# Nanobody replacements against an iron-only hydrogenase system regulator

The target was the iron-only hydrogenase system regulator from unclassified Eubacteriales, shown here as a sequence that may be one domain of it. Its binding site posed a mixed chemical problem. Greasy residues (Met1, Ile30, Ala52, Val56) lay among acids (Asp29, Glu51, Glu53, Asp63), lysines (Lys32, Lys55) and polar asparagines (Asn26, Asn59). A binder had to bury the first group without leaving the charges unanswered.

Structures, contacts and rankings here all came from computation. Nothing was measured, and whether any of these designs really binds is unknown.

Target sequence: MQKMIIAVKLNERKENSAKFQEVISNYGDIIKFRVGISGEEQKGLIMLCAEAENKVINNLTDDLKLINELSMNIMEAPV

The binder was a nanobody, numbered sequentially along the chain shown.

Starting nanobody: EVQLVESGGGLVQAGGSLRLSCVASGISISGHPLAWYRQPPGNERDWVATIVQTRLIYADSVKGRFTVSRDNAKNTLYLQMNSLEPEDTATYYCWDYRTRIWGQGTLVTVSS

Computed backbone of the complex, before any changes:
């Protein structure tokens, strides 16, 4: 069981935002925390805190990587 | 009042199969991310598998031999264990990510 911070930068076009919401919804109970920072025009920074085993978190991040115009950084949360 | 109860453990020969059940009471586990863990004798609890929605995610040591499934009508999580090895000997626990509740465990012993 690990706690991970996932920083996502997303072009907030409607299709990208919809795909992002779908992925997040599928992992809802594993994602403990979500904070969005509105960017100017079509760009957003979203911080997620997820708690699960590494392979489970890798499935979440692999699904996110399929979204166009998304970049991501991942770090272990201090525990 | 909310409980997870594992069953189906026992003694089995290497190469054999068992199916474990985890029955929830006091809450519906439909839609919950759920996991199986195991604790070998004298060791720490190890992750075995997780189900998230329809995604099945396995530890490398069990991939291809174990299968997780869910029956929402019976409020039950299953673990089908095939091609069992002595290293699979452990107490098996179910875990619910939403409620953060453990089951009591069911012992599996695999003899050579």
């Amino acid at each position: 069981m690990q706690k991970m911070i996932i920083a996502v930068k997303l072009n907030e076009r409607k299709e990208n935002s919809a795909k992002f919401q779908e992925v997040i919804s599928n992992y809802g109970d594993i994602i403990k925390f979500r904070v969005g920072i509105s960017g100017e025009e079509q760009k957003g920074l979203i911080m997620l805190c997820a708690e699960a085993e590494n392979k489970v978190i890798n499935n979440l991040t692999d699904d996110l990587k399929l979204i166009n115009e998304l970049s991501m950084n991942i770090m272990e949360a201090p525990v | 009042e909310v409980q997870l109860v594992e069953s189906g453990g026992g003694l089995v020969q290497a190469g054999g199969s068992l199916r474990l059940s985890c029955v929830a009471s006091g809450i519906s586990i439909s839609g919950h991310p759920l996991a199986w863990y195991r604790q070998p004798p004298g060791n720490e609890r190890d992750w075995v598998a997780t189900i998230v929605q329809t995604r099945l995610i396995y530890a490398d040591s069990v991939k291809g031999r174990f299968t997780v499934s869910r029956d929402n009508a019976k409020n039950t999580l299953y673990l089908q264990m095939n091609s069992l090895e002595p290293e699979d000997t452990a107490t098996y626990y179910c875990w619910d990510y939403r409620t953060r509740i453990w089951g009591q465990g069911t012992l599996v012993t695999v003899s050579s």

This starting design was the first reference. Its CDR1 and CDR3 faced the target's Met1, Asp29 and Ile30 region, while CDR2 covered Asn26, Tyr27 and the helix carrying Lys55, Val56 and Asn59.

## 1. Tyr97 to Leu

Tyr97, in CDR3, rested against the target's Met1, Ile30 and Ala52. The replacement kept a greasy side chain but removed the aromatic ring.

The variant ranked far lower, and the reference stayed. The model gave no reliable placement for Leu97, so its contacts could not be read. Losing the ring's broad surface was a plausible reason.

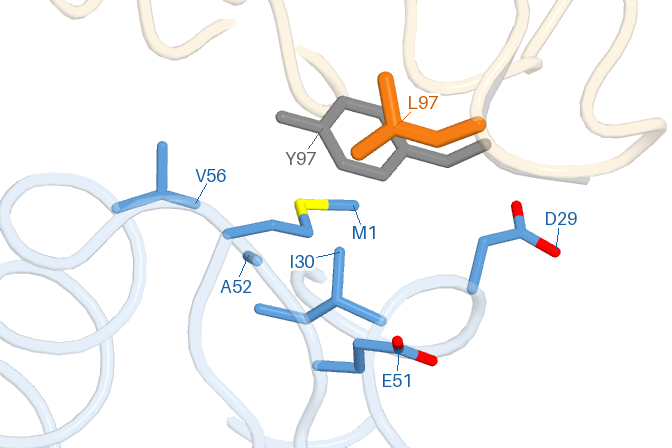
Close-up of Tyr97 to Leu, with the old side chain in gray, the new one in orange and target residues Met1, Asp29, Ile30, Glu51, Ala52 and Val56 in blue. Here and below, any dashes link polar atoms that lie close in one sampled model; the description keeps to bonds found in a majority of the models.

## 2. Arg55 to Ser, Ile57 to Phe and Tyr97 to Met

In CDR2, Arg55 hydrogen-bonded to the target's Asn59 and formed a salt bridge with Asp63, while Ile57 sat against Lys55, Val56 and Asn59. Tyr97 covered Met1, Ile30 and Ala52. The three replacements removed a charge, enlarged a greasy side chain and swapped a ring for a flexible chain.

By the score this triple was far inferior, and it was not carried forward. Its predicted pose was too uncertain to give new contacts. Losing the positive charge opposite Asp63 may have contributed, but the replacements were not separated.

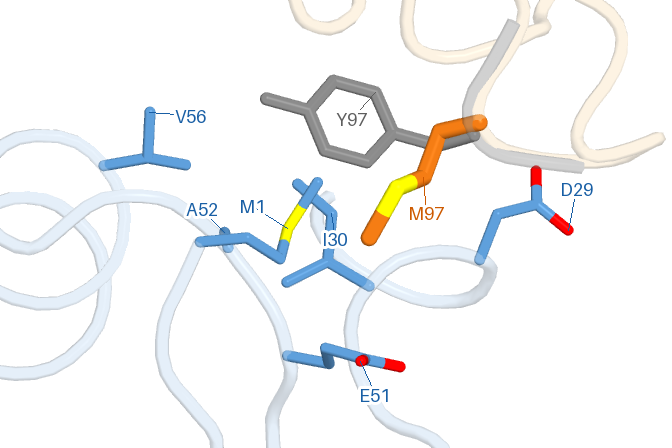
Close-up of Tyr97 to Met, the variant laid onto the earlier design's pose, with target residues Met1, Asp29, Ile30, Glu51, Ala52 and Val56.

## 3. Gln53 to Leu

Gln53, in CDR2, lay against the target's Asn26, a polar neighbor for a polar side chain. Leucine was of similar size but could not hydrogen-bond through its side chain.

Predicted binding was reduced, plainly though not drastically, and the reference was kept. Leu53 still touched Asn26, so contact alone did not preserve the ranking. The likely cause was a mismatch in polarity.

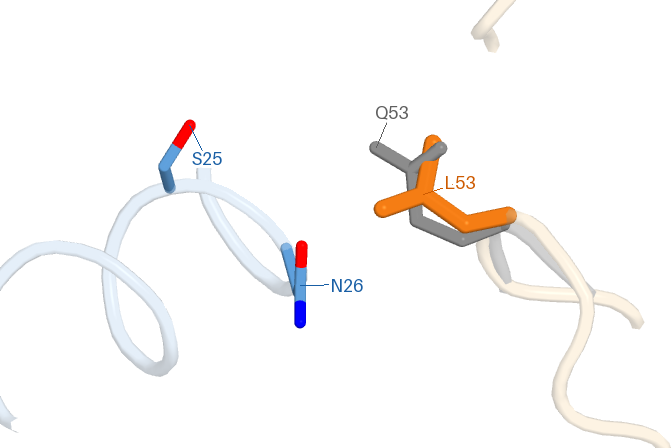
Close-up of Gln53 to Leu beside target residues Ser25 and Asn26.

## 4. Pro33 to His, Gln53 to Ser and Arg98 to His

Pro33, in CDR1, sat against the target's Asp29 and Ile30. Gln53 touched Asn26, and Arg98, in CDR3, made both close contact and a salt bridge with Asp29. The set put a polar ring at 33, shortened 53 and weakened the positive charge at 98.

The variant fell far below the reference, which remained in place. No dependable arrangement was predicted for the new side chains. A weaker charge opposite Asp29 could explain part of the drop, but the three effects were entangled.

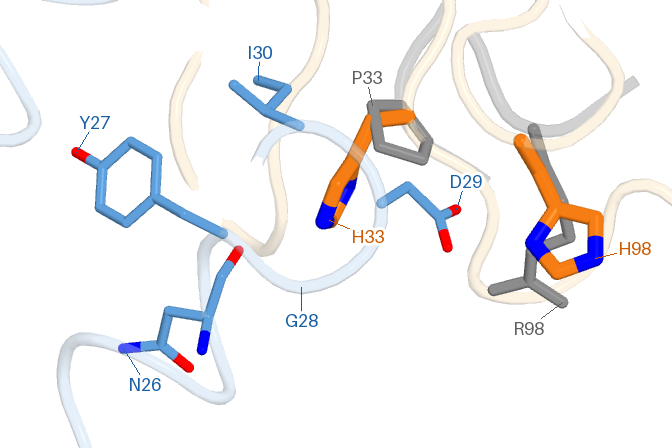
Close-up of Pro33 to His and Arg98 to His, with target residues Asn26, Tyr27, Gly28, Asp29 and Ile30.

## 5. Thr50 to Ile, Tyr97 to Phe and Arg100 to Tyr

Thr50, in CDR2, touched the target's Val56, and Tyr97 covered Met1, Ile30 and Ala52. Arg100, in CDR3, had a salt bridge with Glu51 but also sat close to Lys32, a like charge. The replacements made 50 greasier, took only the hydroxyl from 97 and removed the charge at 100.

Predicted binding was greatly reduced, so nothing was adopted. With the pose unresolved, the contacts could not show which replacement was responsible. Loss of the attraction to Glu51 was one possibility.

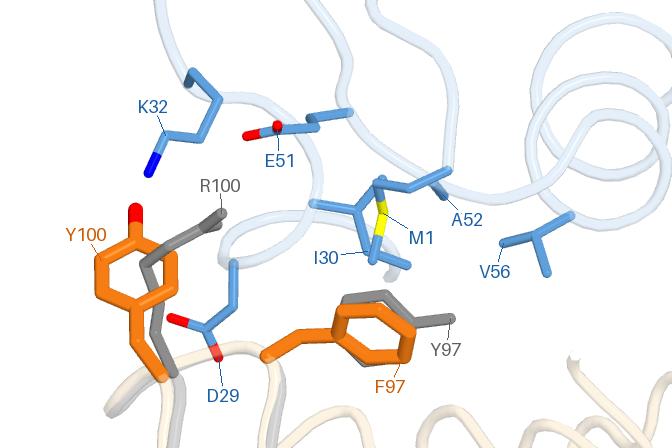
Close-up of Tyr97 to Phe and Arg100 to Tyr, the variant laid onto the earlier design's pose, with target residues Met1, Asp29, Ile30, Lys32, Glu51, Ala52 and Val56.

## 6. Ile57 to Tyr

Ile57 lay on the target's helix, against Lys55, Val56 and Asn59. Tyrosine brought a larger, aromatic side chain with a polar tip.

This single replacement ranked far lower, and Ile57 was retained. The model could not settle on an interface for Tyr57. Its extra bulk probably did not suit the space that isoleucine had occupied.

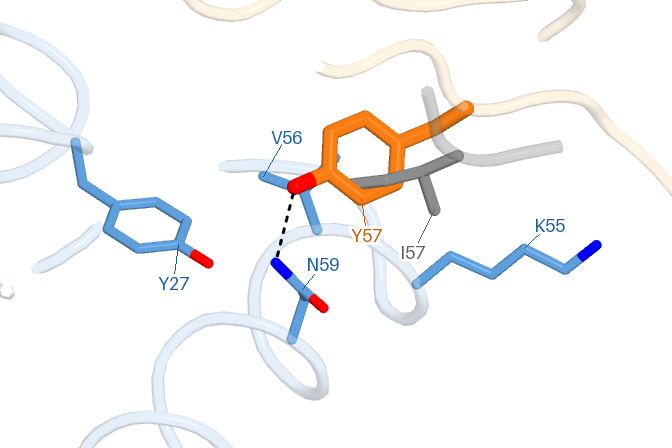
Close-up of Ile57 to Tyr, with target residues Tyr27, Lys55, Val56 and Asn59.

## 7. Arg55 to Ile

Arg55 paired with two polar partners on the target, a hydrogen bond to Asn59 and a salt bridge to Asp63. Isoleucine offered neither charge nor hydrogen bonding from its side chain.

The result was far inferior by the score, and the reference did not change. Ile55 had no trustworthy predicted contacts. A greasy side chain was probably a poor companion for Asn59 and Asp63.

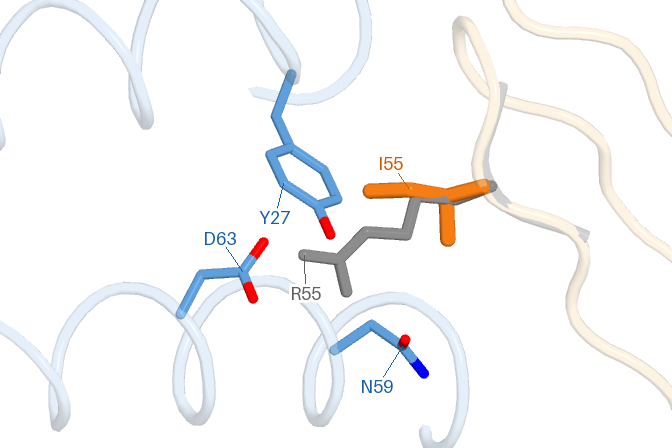
Close-up of Arg55 to Ile, the variant laid onto the earlier design's pose, with target residues Tyr27, Asn59 and Asp63.

## 8. Arg55 to Gly

The same arginine, with its links to the target's Asn59 and Asp63, was now replaced by glycine, which has no side chain at all.

This variant ranked higher and became the new reference. Gly55 itself held no lasting contact. Nearby, Val52 now touched Asn26, and Gln53 gained hydrogen bonding from its own backbone to Asn26, including a backbone-to-backbone bond. Removing the bulky side chain may have let CDR2 settle closer to Asn26, which would have offset the lost salt bridge.

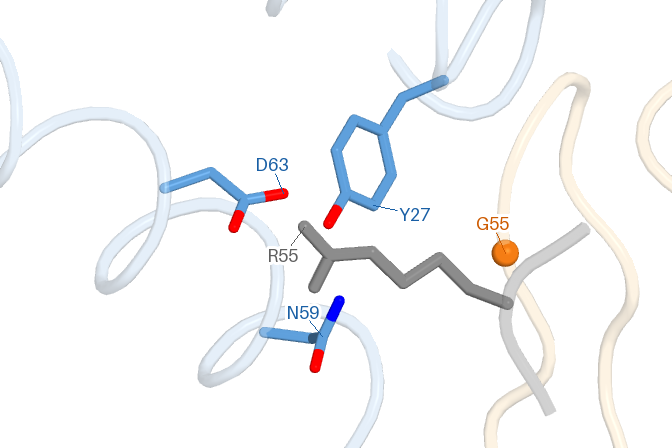
Close-up of Arg55 to Gly, with target residues Tyr27, Asn59 and Asp63.

## 9. Gln53 to Ser, Tyr97 to Met and Arg100 to Leu

In the new reference, Gln53 touched Asn26 and bonded to it through its backbone. Tyr97 lay on Ile30 and Ala52, with a backbone hydrogen bond to Lys32. Arg100 kept its salt bridge to Glu51 and its awkward closeness to Lys32.

Predicted binding dropped sharply, and the Gly55 design stayed as the reference. No firm pose emerged. Losing the ring at 97 and the charge at 100 were both plausible contributors, but they could not be told apart.

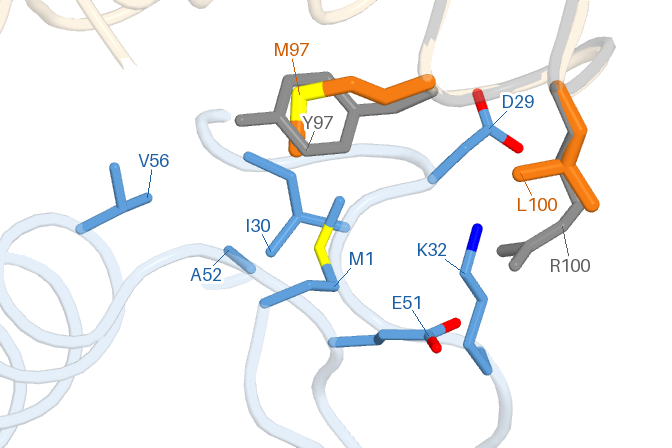
Close-up of Tyr97 to Met and Arg100 to Leu, the variant laid onto the earlier design's pose, with target residues Met1, Asp29, Ile30, Lys32, Glu51, Ala52 and Val56.

## 10. Val52 to Pro, Ile57 to Glu and Arg98 to Lys

Val52, in CDR2, touched the target's Asn26 and Tyr27. Ile57 covered Lys55, Val56 and Asn59, and Arg98 paired with Asp29. The set put a rigid residue at 52 and an acid at 57, and kept the positive charge at 98.

The triple was far inferior by the score and was dropped. Its contacts remained undefined. Glu57 could in principle have attracted Lys55, but a charge facing Val56 was probably costly.

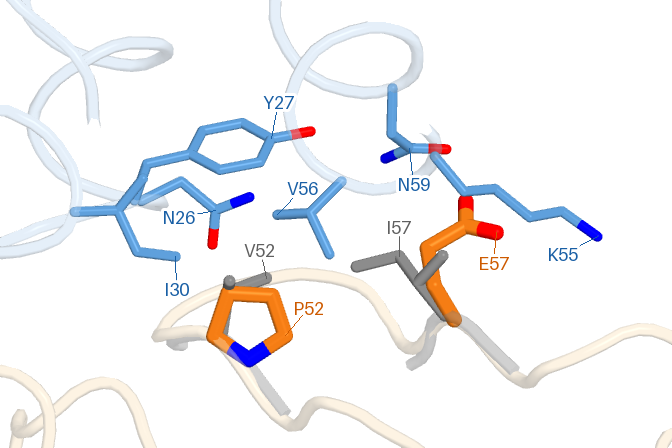
Close-up of Ile57 to Glu and Val52 to Pro, the variant laid onto the earlier design's pose, with target residues Asn26, Tyr27, Ile30, Lys55, Val56 and Asn59.

## 11. Val52 to Gly, Tyr97 to Arg and Arg98 to Lys

Val52 again faced Asn26 and Tyr27, Tyr97 covered Ile30 and Ala52 while its backbone bonded to Lys32, and Arg98 held Asp29. These replacements stripped the side chain from 52 and put a charge at 97.

The variant ranked far below the reference, which was unchanged. The prediction was too unsure to assign contacts. A charged side chain was a likely misfit beside Ile30 and Ala52, though the other two changes may also have mattered.

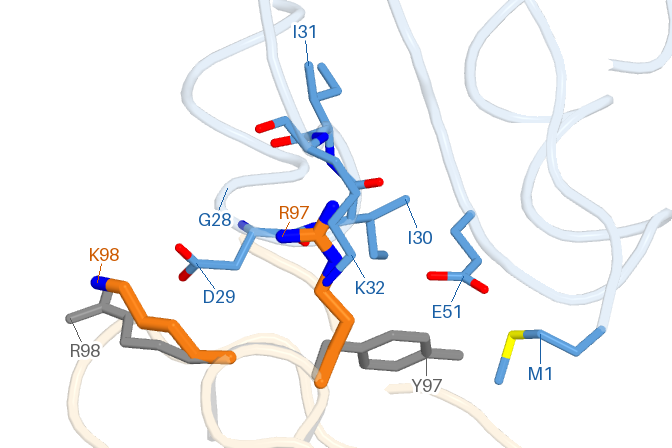
Close-up of Tyr97 to Arg and Arg98 to Lys, the variant laid onto the earlier design's pose, with target residues Met1, Gly28, Asp29, Ile30, Ile31, Lys32 and Glu51.

## 12. Gln53 to Ser, Ile57 to Thr and Tyr97 to Arg

Before replacement, Gln53 held Asn26, Ile57 covered Lys55, Val56 and Asn59, and Tyr97 sat on Ile30 and Ala52 with its backbone bond to Lys32.

Predicted binding was again much reduced, and the reference stood. Here the binder took up a different pose. Ser53 had no steady contact, and Thr57 touched Ser25. Arg97 formed a salt bridge with Asp29, touched Asn26 and Tyr27, and hydrogen-bonded through its side chain to the backbone of Asn26. These new polar links apparently did not repay the lost greasy contacts.

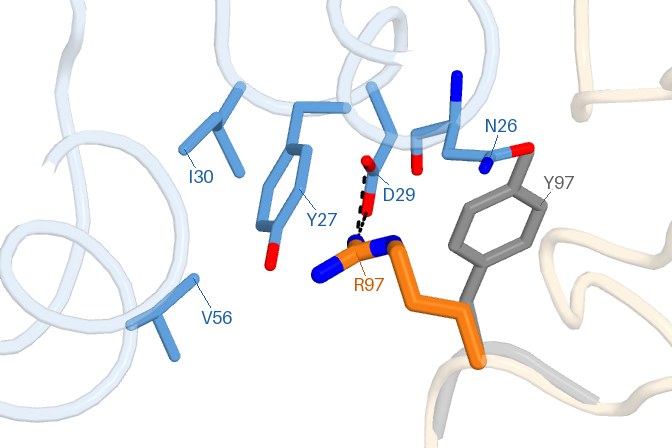
Close-up of Tyr97 to Arg, the old binder laid onto the new pose, with target residues Asn26, Tyr27, Asp29, Ile30 and Val56.

## 13. Ile57 to Tyr, Tyr58 to His and Tyr97 to Asn

Ile57 and Tyr97 had the contacts just described, and Tyr58, in CDR2, used its backbone to hydrogen-bond to the target's Lys55.

The design ranked far lower and was set aside, with no convincing placement for any new residue. Tyr57 had already done badly alone in the Arg55 background, so its bulk was a reasonable suspect. The shares of His58 and Asn97 stayed unknown.

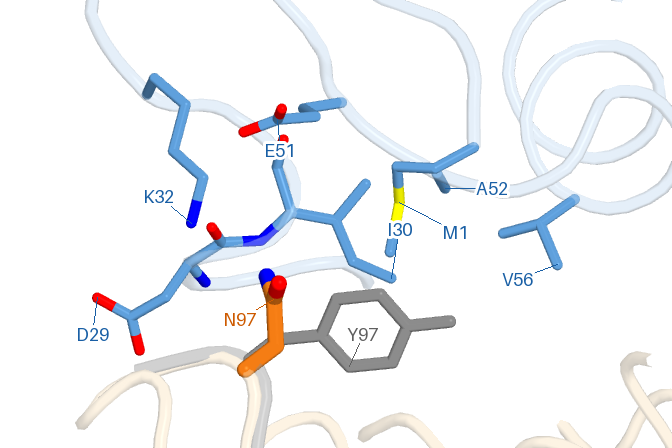
Close-up of Tyr97 to Asn, the variant laid onto the earlier design's pose, with target residues Met1, Asp29, Ile30, Lys32, Glu51, Ala52 and Val56.

## 14. Trp95 to Tyr, Tyr97 to Trp and Arg100 to Lys

All three positions were in CDR3. Trp95 made only marginal contact with Met1, Tyr97 covered Ile30 and Ala52, and Arg100 sat between attractive Glu51 and repulsive Lys32. The replacements kept aromatic character at 95 and 97 and positive charge at 100.

Even so, the score placed it far below the reference, which was kept. The new interface could not be resolved. Size may have been the problem, as tryptophan is larger than tyrosine, but the contacts did not settle it.

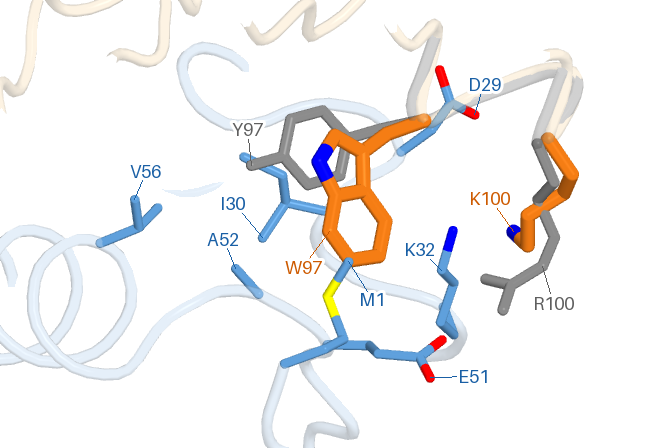
Close-up of Tyr97 to Trp and Arg100 to Lys, the variant laid onto the earlier design's pose, with target residues Met1, Asp29, Ile30, Lys32, Glu51, Ala52 and Val56.

## 15. Tyr97 to Leu

This replacement repeated step 1, now with Gly55 in place. Tyr97 touched Ile30 and Ala52, and its backbone bonded to Lys32.

Predicted binding was once more greatly reduced, so Tyr97 stayed. Leu97 again lacked a credible pose. The repeat supported the inference that greasiness without a ring was not enough here.

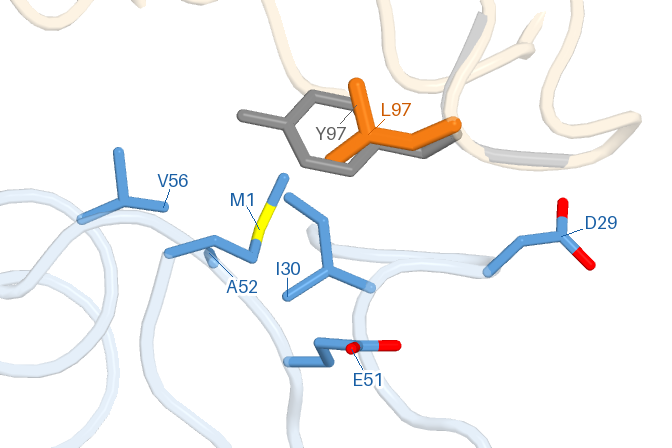
Close-up of Tyr97 to Leu, the variant laid onto the earlier design's pose, with target residues Met1, Asp29, Ile30, Glu51, Ala52 and Val56.

## 16. Pro33 to Ile, Gly55 to Arg and Tyr97 to Phe

Pro33 touched Asp29 and Ile30, Gly55 had no steady contact, and Tyr97 covered Ile30 and Ala52 with its backbone bond to Lys32. The set enlarged a greasy residue, restored the original arginine and removed the hydroxyl from 97.

The triple was superior by the score and replaced the reference. Ile33 reached Tyr27, Asp29 and Ile30 and added a backbone hydrogen bond to Asp29. Arg55 regained its bond to Asn59 and salt bridge to Asp63, and Phe97 touched Met1, Asp29, Ile30 and Ala52. In exchange, Trp47 lost Val56, Val52 lost Asn26, and Gln53 lost its backbone-to-backbone bond to Asn26. Broader greasy contact probably helped, but the three contributions were not isolated.

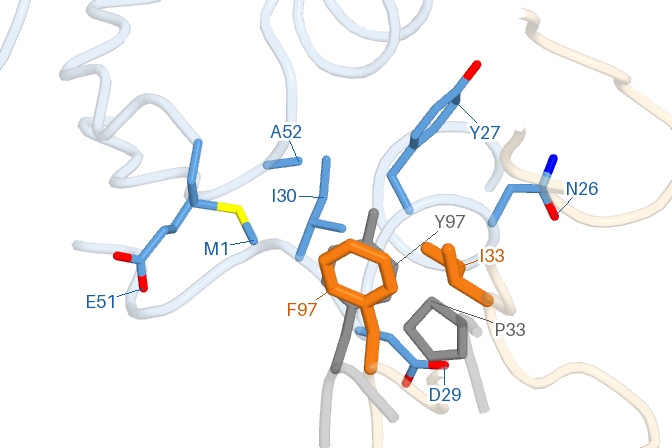
Close-up of Tyr97 to Phe and Pro33 to Ile, with target residues Met1, Asn26, Tyr27, Asp29, Ile30, Glu51 and Ala52.

## The best design

The step 16 design was the best overall. It ranked far higher than the starting nanobody, with a confidently predicted interface, and differed from it only by Ile33 and Phe97.

Final nanobody: EVQLVESGGGLVQAGGSLRLSCVASGISISGHILAWYRQPPGNERDWVATIVQTRLIYADSVKGRFTVSRDNAKNTLYLQMNSLEPEDTATYYCWDFRTRIWGQGTLVTVSS

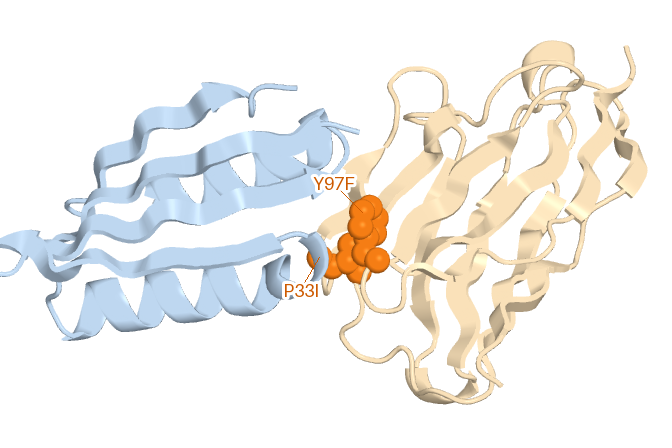
The whole final complex, with the target in pale blue, the binder in pale orange and the side chains that differ from the start as orange spheres.

## What this target wants from a binder

The predictions favored a greasy center ringed by matched polar and charged contacts. At 97, they favored an aromatic side chain against Ile30 and Ala52. Leucine failed there alone, twice. Phenylalanine appeared in both a poor triple and the best one, so its value depended on its companions or was masked by them. At 33, isoleucine looked promising beside Tyr27, Asp29 and Ile30, though it was never tested alone.

On the helix, Ile57 was best left alone: tyrosine failed by itself, and every other replacement there failed in company. At 53, polar glutamine suited Asn26 better than leucine did, and serine appeared only in poor combinations.

Position 55 called for care. Glycine beat arginine in a direct comparison, yet arginine returned in the best design, while isoleucine was a clear choice to avoid. Arg98, paired with Asp29, was worth keeping, although its replacements were tested only in groups. Arg100 was less clear: all its replacements came in poor combinations, but in the final design it sat near Lys32 without its earlier salt bridge to Glu51.